# Editing a helical minibinder against bacterial Smc

The target, taken from the bacterial chromosome partition protein Smc: MADTPALTERQQRAIAQAAATKNALLEAQQHLQHALGLPQTGREQRWADRVARELEAARKALDAHKMEVRGPGGLYEELRFDAPWLIPRVDQLVAQMDRVERELADLATEIRHVQDGDLRGLHHIRHDAERALAMLRDLLAREGDLVYERFNEPAALD

The starting design, an 85-residue minibinder: SDLDELKAELAQAEAIADAADELLDFLDDLEEDVMKAKKKSDDDDASEILKIIEALQQIVHQIFLSANNSIREVKQKMLEKKEDD

The two are predicted to dock like this:
């Protein structure tokens, strides 16, 4: 592997755009986490309405990050071109991102049942959401590690 | 009469539950507005306001639950009074 050269303008843009969509996604995740902790007893459908809104925002933010990093000129394209030895790790990020998308879609279905008055699945929602959010945080941490390792750019530490 | 006193108790508990429910809706809306304001600026005051709103949500929720428990108890007493007739 050659020395780590200065970033091109294209690489700088890909990293900056990925960071912007990542920050929006982290904010949406925090809002969803907060909504999940709101008081629920006696007001389950109102709780579910608020959680559904924050989940939709988080799903939109994840889709925006996906389209940014996987699309033309995006971070994952730049990593594959610039660092072919990292392709297996980029592929792992793609797979984990797809899994998180599916888990959030499943969660939306669970929440919709509560919105419709079916409380049978209510006790699973917080656990399922925490699992999905933990996977999301891990995905973003691993993505940041890849960017730092290859481009020596700061992750969400420091 | 005893039944009239129970009807007054029920009306009071229902008013408290309704007021608490409305206040919880208001606090939810206020929290959303404060979260939007925080998103537009990096404001430490917004974070402190959110902590206060969360504390109020917990307090008002407990009042809501207590009022609903009172409603249930008074309704049970009223049913028992009718059976004595």
């Amino acid at each position: 592997m050659a020395d780590t050269p200065a970033l091109t303008e294209r690489q700088q843009r890909a990293i900056a755009q990925a960071a912007a969509t990542k920050n929006a996604l982290l904010e949406a995740q925090q809002h969803l986490q907060h909504a999940l902790g709101l008081p629920q007893t006696g007001r389950e459908q109102r709780w579910a309405d608020r959680v559904a809104r924050e989940l939709e925002a988080a799903r939109k933010a994840l889709d925006a990050h996906k389209m940014e990093v996987r699309g033309p000129g995006g971070l994952y394209e730049e990593l594959r071109f610039d660092a072919p030895w990292l392709i297996p790790r980029v592929d792992q990020l793609v797979a984990q991102m797809d899994r998180v998308e599916r888990e959030l879609a499943d969660l939306a279905t669970e929440i919709r049942h509560v919105q419709d008055g079916d409380l049978r699945g209510l006790h699973h929602i917080r656990h399922d959401a925490e699992r999905a959010l933990a996977m999301l945080r891990d995905l973003l941490a691993r993505e940041g590690d890849l960017v730092y390792e290859r481009f020596n750019e700061p992750a969400a530490l420091d | 009469s005893d039944l009239d006193e129970l009807k007054a108790e029920l009306a009071q508990a229902e008013a408290i539950a309704d007021a608490a429910d409305e206040l919880l809706d208001f606090l939810d809306d206020l929290e959303e507005d404060v979260m939007k304001a925080k998103k537009k600026s990096d404001d430490d005051d917004a974070s402190e306001i959110l902590k206060i709103i969360e504390a109020l949500q917990q307090i008002v929720h407990q009042i809501f639950l207590s009022a609903n428990n009172s409603i249930r108890e008074v309704k049970q007493k009223m049913l028992e009074k009718k059976e004595d007739d």

The site comprised the target's helical residues Glu27, His31, His34, Ala35, Arg46, Arg50, Arg53 and Glu54, along with a loop running from Leu38 to Arg43. The binder faced it with two helices. No experiment backs the structures or binding outcomes here; all were computed. Each round made swaps in the incumbent, the best design up to then, and was judged against it.

## Round 1: Asp25→Tyr/Met35→His

The Asp25→Tyr/Met35→His variant was predicted to bind worse. On binder helix 1, Asp25 had formed salt bridges with target Arg43 and Arg46, while Met35 had rested against target His31 and His34. The swaps removed a negative charge and a flexible nonpolar chain. The variant could not be placed reliably, leaving its contacts unknown.

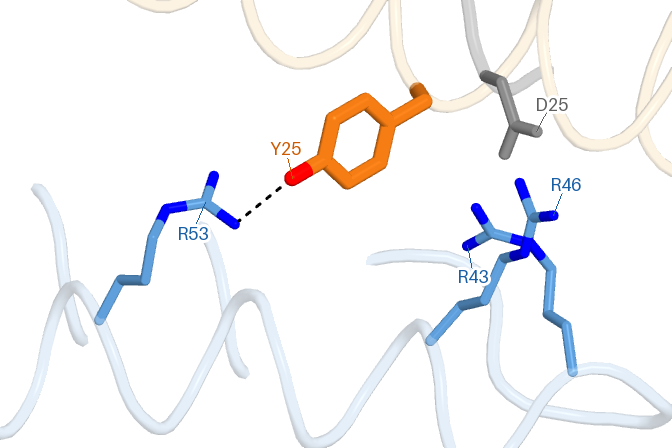
Binder Asp25→Tyr near target Arg43, Arg46 and Arg53, with the old side chain gray, the new one orange and target residues blue. In every panel, a dashed line is a polar contact in that particular model; a bond that most other predictions lack is treated as absent in the text.

## Round 2: Met35→Glu/Gln57→Arg

Met35→Glu/Gln57→Arg was expected to hurt. Glutamate put a charge where methionine had met the target histidines. On binder helix 2, arginine replaced a glutamine that had grazed the target's nonpolar Leu38 and Pro39. Either charge may have been unwelcome, but no trustworthy complex emerged to show it.

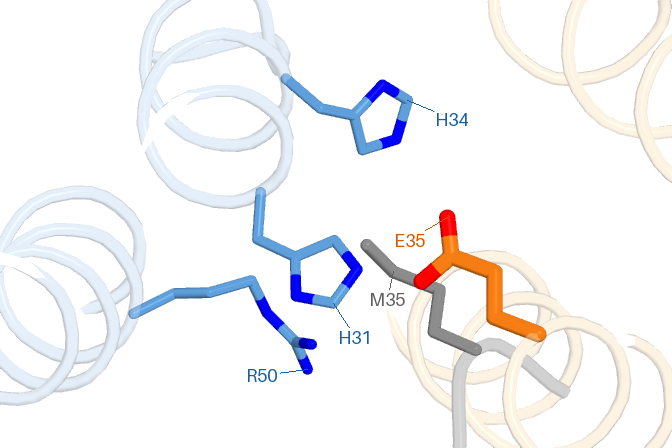
Binder Met35→Glu beside target His31, His34 and Arg50.

## Round 3: Asp25→Tyr

On its own, Asp25→Tyr was predicted to weaken binding, and the binder's placement was again uncertain. This swap was therefore harmful without any change at binder position 35, probably because neutral, bulky tyrosine could not replace the salt bridges to target Arg43 and Arg46.

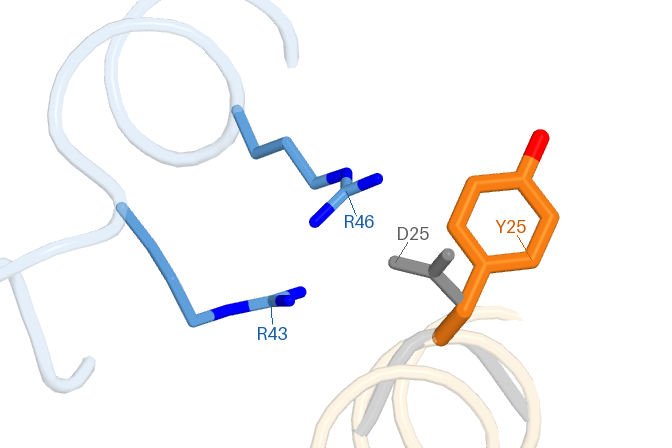
Binder Asp25→Tyr, laid onto the earlier design's pose, with target Arg43 and Arg46.

## Round 4: Lys39→Arg/His61→Tyr

Lys39→Arg/His61→Tyr was expected to help and became the incumbent. On helix 1, Arg39 kept lysine's contact with target Glu27 and added a salt bridge to it. On helix 2, Tyr61 lay against target Pro39 and hydrogen-bonded to the backbone of target Thr41, as histidine had. Binder Leu65 lost contact with that threonine. The gain could have come from either swap.

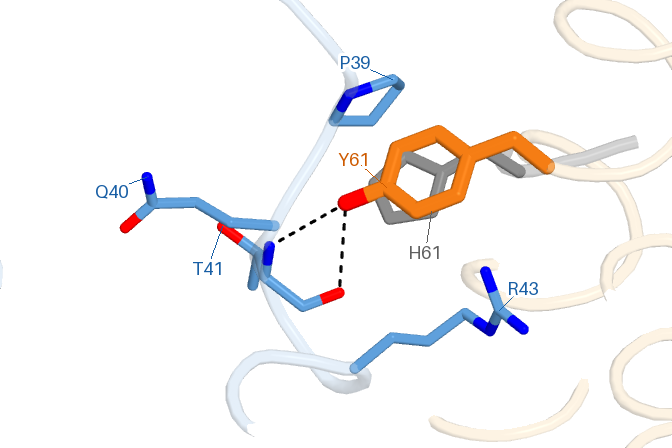
Binder His61→Tyr with target Pro39, Gln40, Thr41 and Arg43.

## Round 5: Arg39→Met/Phe64→Trp

Predicted binding was far worse with Arg39→Met/Phe64→Trp. Methionine could not keep the salt bridge to target Glu27. Tryptophan may have been too large for the spot where Phe64, on helix 2, had covered target Gly42 and Arg43. Without a dependable model of the complex, both explanations remained guesses.

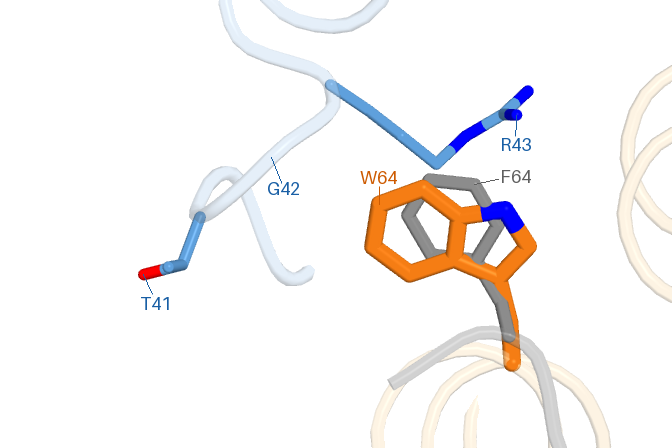
Binder Phe64→Trp near target Thr41, Gly42 and Arg43.

## Round 6: Leu24→Met/Glu31→Gln

Leu24→Met/Glu31→Gln was expected to hurt badly. On helix 1, Leu24 had leaned on target Arg43, and Glu31 had made a hydrogen bond to target His34 and a salt bridge to target Arg50. Though conservative, the swaps altered a nonpolar shape and removed a charge. No credible binding arrangement was found.

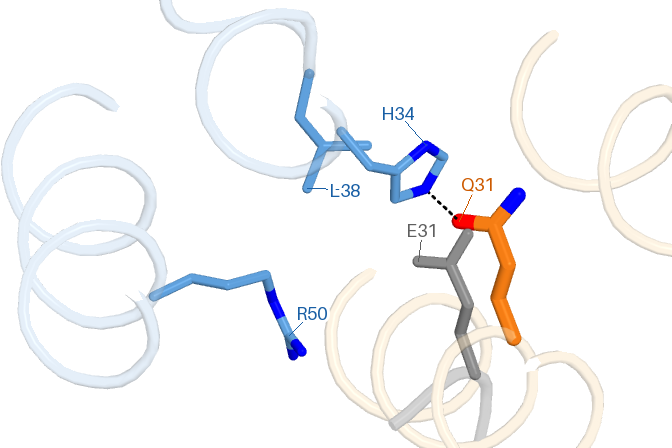
Binder Glu31→Gln with target His34, Leu38 and Arg50.

## Round 7: Lys36→Arg/Gln57→Met

With Lys36→Arg/Gln57→Met, the design was predicted to bind better, and both swaps were kept. In the incumbent, neither position had touched the target consistently. Arg36, on helix 1, still did not, and Met57 only brushed target Leu38. Salt bridges from binder Asp21 to target Arg46 and from binder Glu32 to target Arg50 disappeared, so the contacts did not explain the gain.

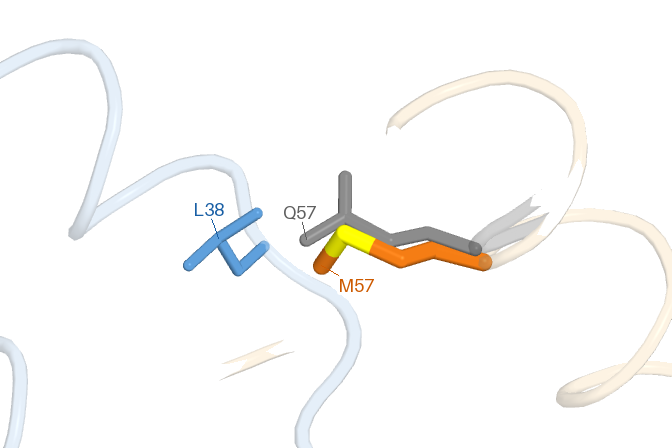
Binder Gln57→Met next to target Leu38.

## Round 8: Asp28→Ile

Asp28→Ile was expected to help and was carried forward. This helix 1 position traded a salt bridge with target Arg43 for packing against target Leu38 and Arg50. Arginine has a hydrocarbon stem beneath its charged tip, so together with the leucine it plausibly offered isoleucine a nonpolar seat. Binder Asp21 regained its bridge to target Arg46, while binder Glu31 lost its bridge to target Arg50.

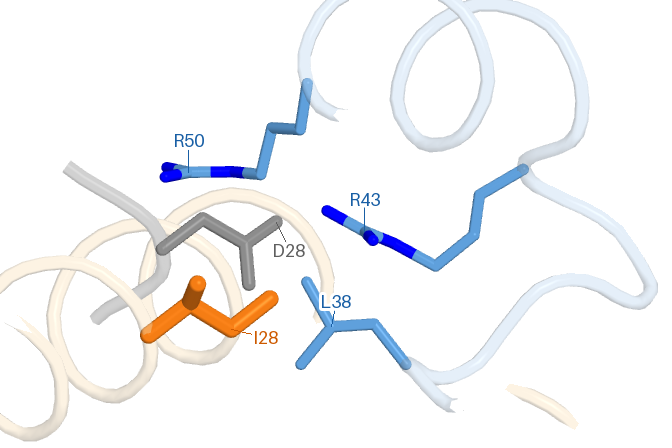
Binder Asp28→Ile among target Leu38, Arg43 and Arg50.

## Round 9: Glu22→Asp/Arg39→Glu

Glu22→Asp/Arg39→Glu improved predicted binding and gave a new incumbent. On helix 1, Asp22 formed a salt bridge with target Arg46, where the longer glutamate had made no lasting contact. Glu39 gave up the bridge to target Glu27 and sat close to that like charge, but gained a hydrogen bond to target His31. The new bonds apparently outweighed the repulsion, though their shares were unknown.

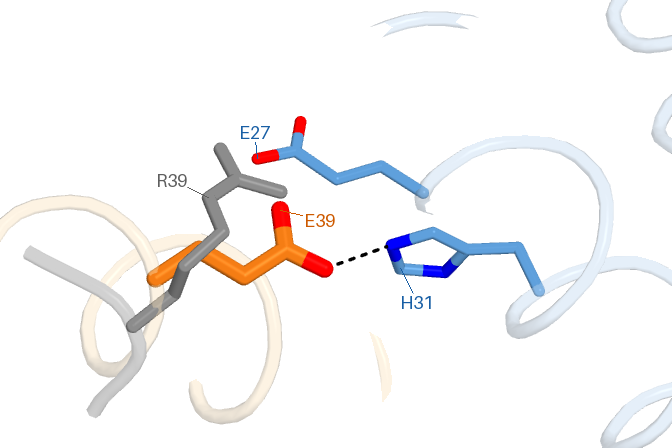
Binder Arg39→Glu with target Glu27 and His31.

## Round 10: Ile28→Asp/Glu31→His

The Ile28→Asp/Glu31→His design was predicted to bind much worse. Binder His31 preserved glutamate's packing and hydrogen bond with target His34. Asp28 recovered the bridge to target Arg43 but gave up isoleucine's packing against target Leu38 and Arg50, and binder Asp22 lost its bridge to target Arg46. Round 8 made the loss of isoleucine a likely cause, although histidine may have contributed.

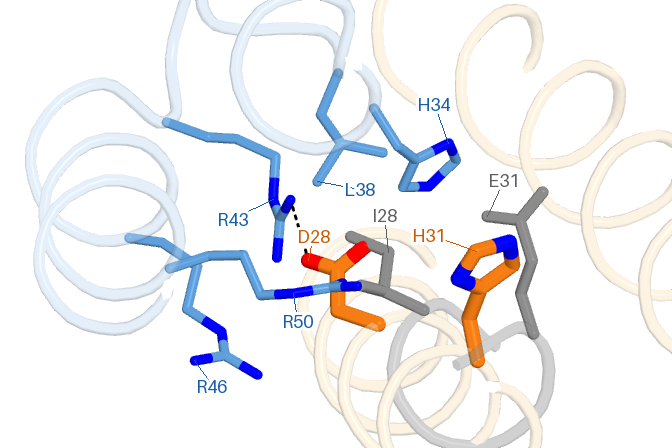
Binder Ile28→Asp/Glu31→His with target His34, Leu38, Arg43, Arg46 and Arg50.

## Round 11: Leu24→Asn/Met57→Leu

A large drop in predicted binding followed Leu24→Asn/Met57→Leu. Polar Asn24 only skimmed target Arg43, against which leucine had nestled. Met57 had by then settled against target Pro39, whereas the shorter, branched Leu57 found no regular partner. Binder Tyr61 picked up contact with target Arg43, but this apparently did not make up for the lost nonpolar packing.

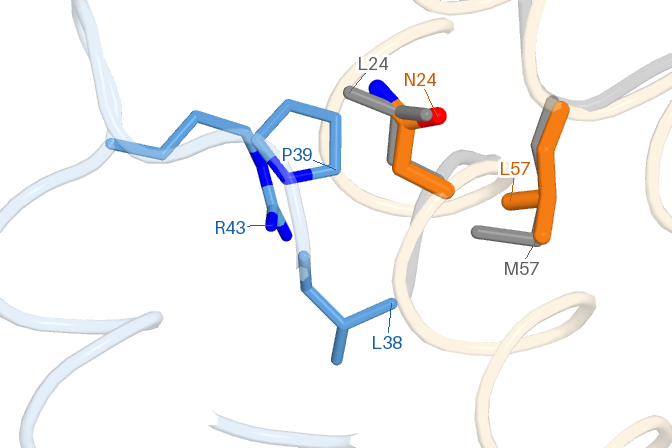
Binder Leu24→Asn/Met57→Leu near target Leu38, Pro39 and Arg43.

## Round 12: Phe64→Asn

Phe64→Asn was expected to hurt. The phenyl ring had covered target Gly42 and Arg43, while asparagine hardly reached the arginine. Glycine leaves its backbone exposed, which probably suited a flat ring better than a small amide. Packing was also lost between binder Met57 and target Pro39, and between binder Asp25 and target Arg46.

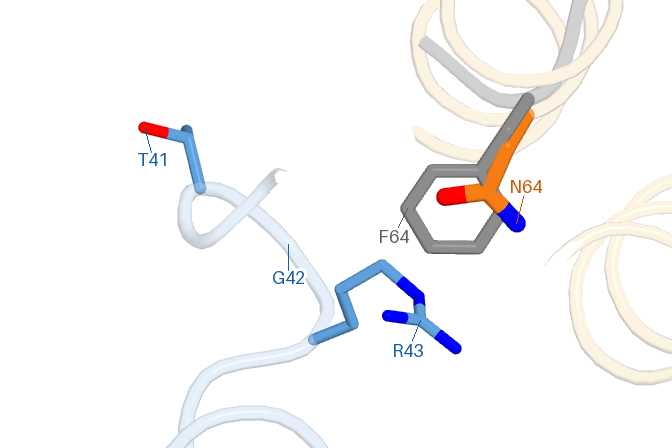
Binder Phe64→Asn with target Thr41, Gly42 and Arg43.

## Round 13: Glu39→Asn/Tyr61→Trp

The design carrying Glu39→Asn/Tyr61→Trp was predicted to bind worse. Asn39 removed the like-charge pairing with target Glu27 but lost the hydrogen bond to target His31, making only glancing contact with it and target Gln30. Trp61 lay against target Pro39 and Thr41 without tyrosine's hydrogen bond to the loop backbone. Either missing bond could have mattered.

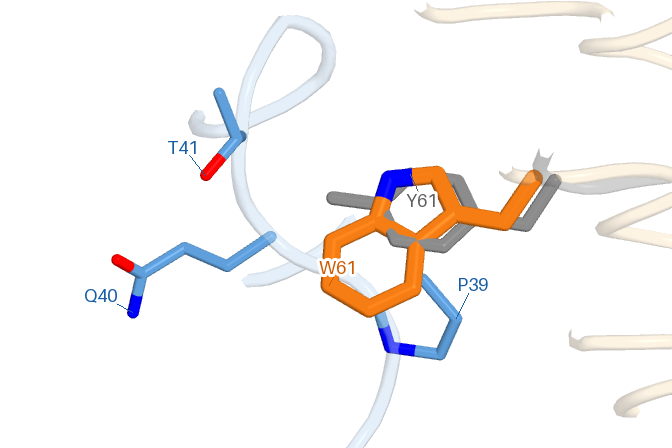
Binder Tyr61→Trp beside target Pro39, Gln40 and Thr41.

## Round 14: Glu32→Phe

Glu32→Phe was expected to help and joined the incumbent. On helix 1, Glu32 had been left near the like charge of target Glu54. Phenylalanine removed that pairing and settled among target His31, His34, Ala35, Arg50 and Glu54. Relieved repulsion and broad packing probably both contributed, even though binder Asp25 lost its bonds to target Arg50.

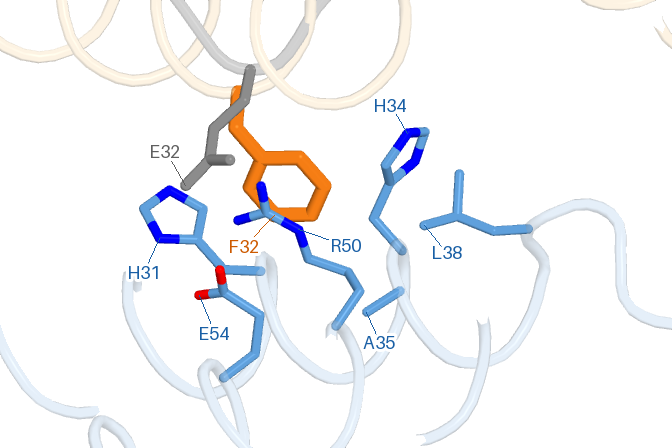
Binder Glu32→Phe among target His31, His34, Ala35, Leu38, Arg50 and Glu54.

## Round 15: Leu3→Met/Asn68→Thr

Leu3→Met/Asn68→Thr left predicted binding essentially unchanged, so the incumbent stayed. Binder position 3, on helix 1, had no persistent target contact with either side chain. On helix 2, Thr68 lost only asparagine's faint touch on target Gly42. Binder Leu24 gained contact with target Pro39, to no evident benefit.

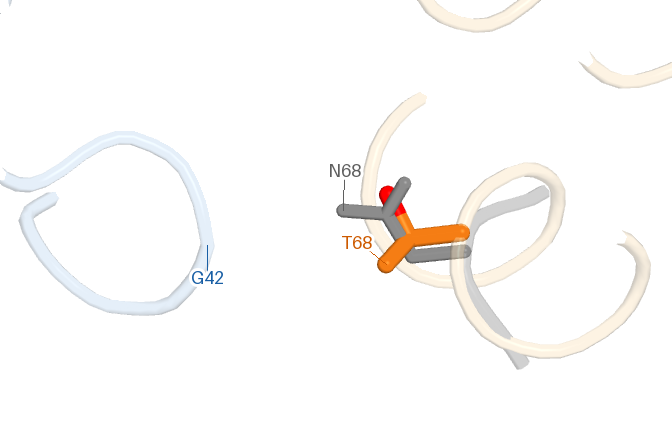
Binder Asn68→Thr near target Gly42.

## The final design

The best design came from round 14: SDLDELKAELAQAEAIADAADDLLDFLIDLEFDVMRAKEKSDDDDASEILKIIEALMQIVYQIFLSANNSIREVKQKMLEKKEDD

It differed from the start by Glu22→Asp/Asp28→Ile/Glu32→Phe/Lys36→Arg/Lys39→Glu/Gln57→Met/His61→Tyr. It was predicted to bind far better, with a confidently modelled interface.

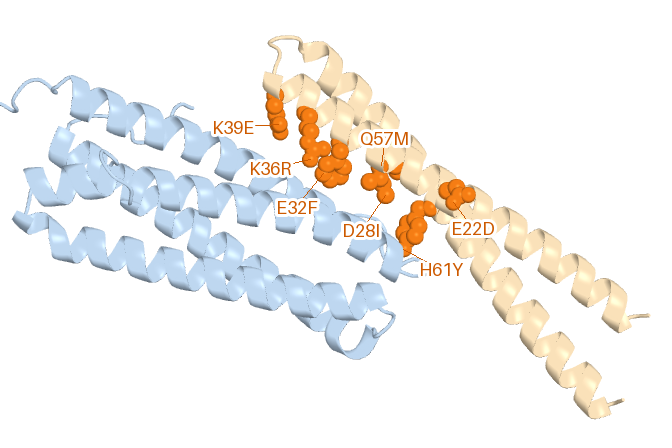
The whole final complex, with the target pale blue, the binder pale orange and side chains that differ from the start as orange spheres.

## What this target wants

The predictions favored acids facing the target's arginines. Binder Asp21 and Asp25 bridged to target Arg43 and Arg46, Asp22 to Arg46, and Asp29 to Arg50. Among the acids retained, single-swap evidence supported only Asp25.

Further along helix 1, nonpolar side chains beat acids at two positions: binder Ile28 against target Leu38 and Arg50, and binder Phe32 between the target's histidines, Arg50 and Glu54. Binder Glu31, Met35 and Glu39 also engaged those histidines, though none was tested alone.

The target loop appeared to suit nonpolar and aromatic cover, with binder Leu24 against Arg43, Met57 against Pro39, and Phe64 over Gly42 and Arg43. Binder Tyr61 combined ring packing with a hydrogen bond to the target backbone.

The predictions argued against tyrosine at binder position 25, acids at 28 and 32, and asparagine at 64. Tryptophan at 61 or 64 and replacements of Leu24, Glu31 or Met35 also warranted caution, though these were tried only in paired swaps.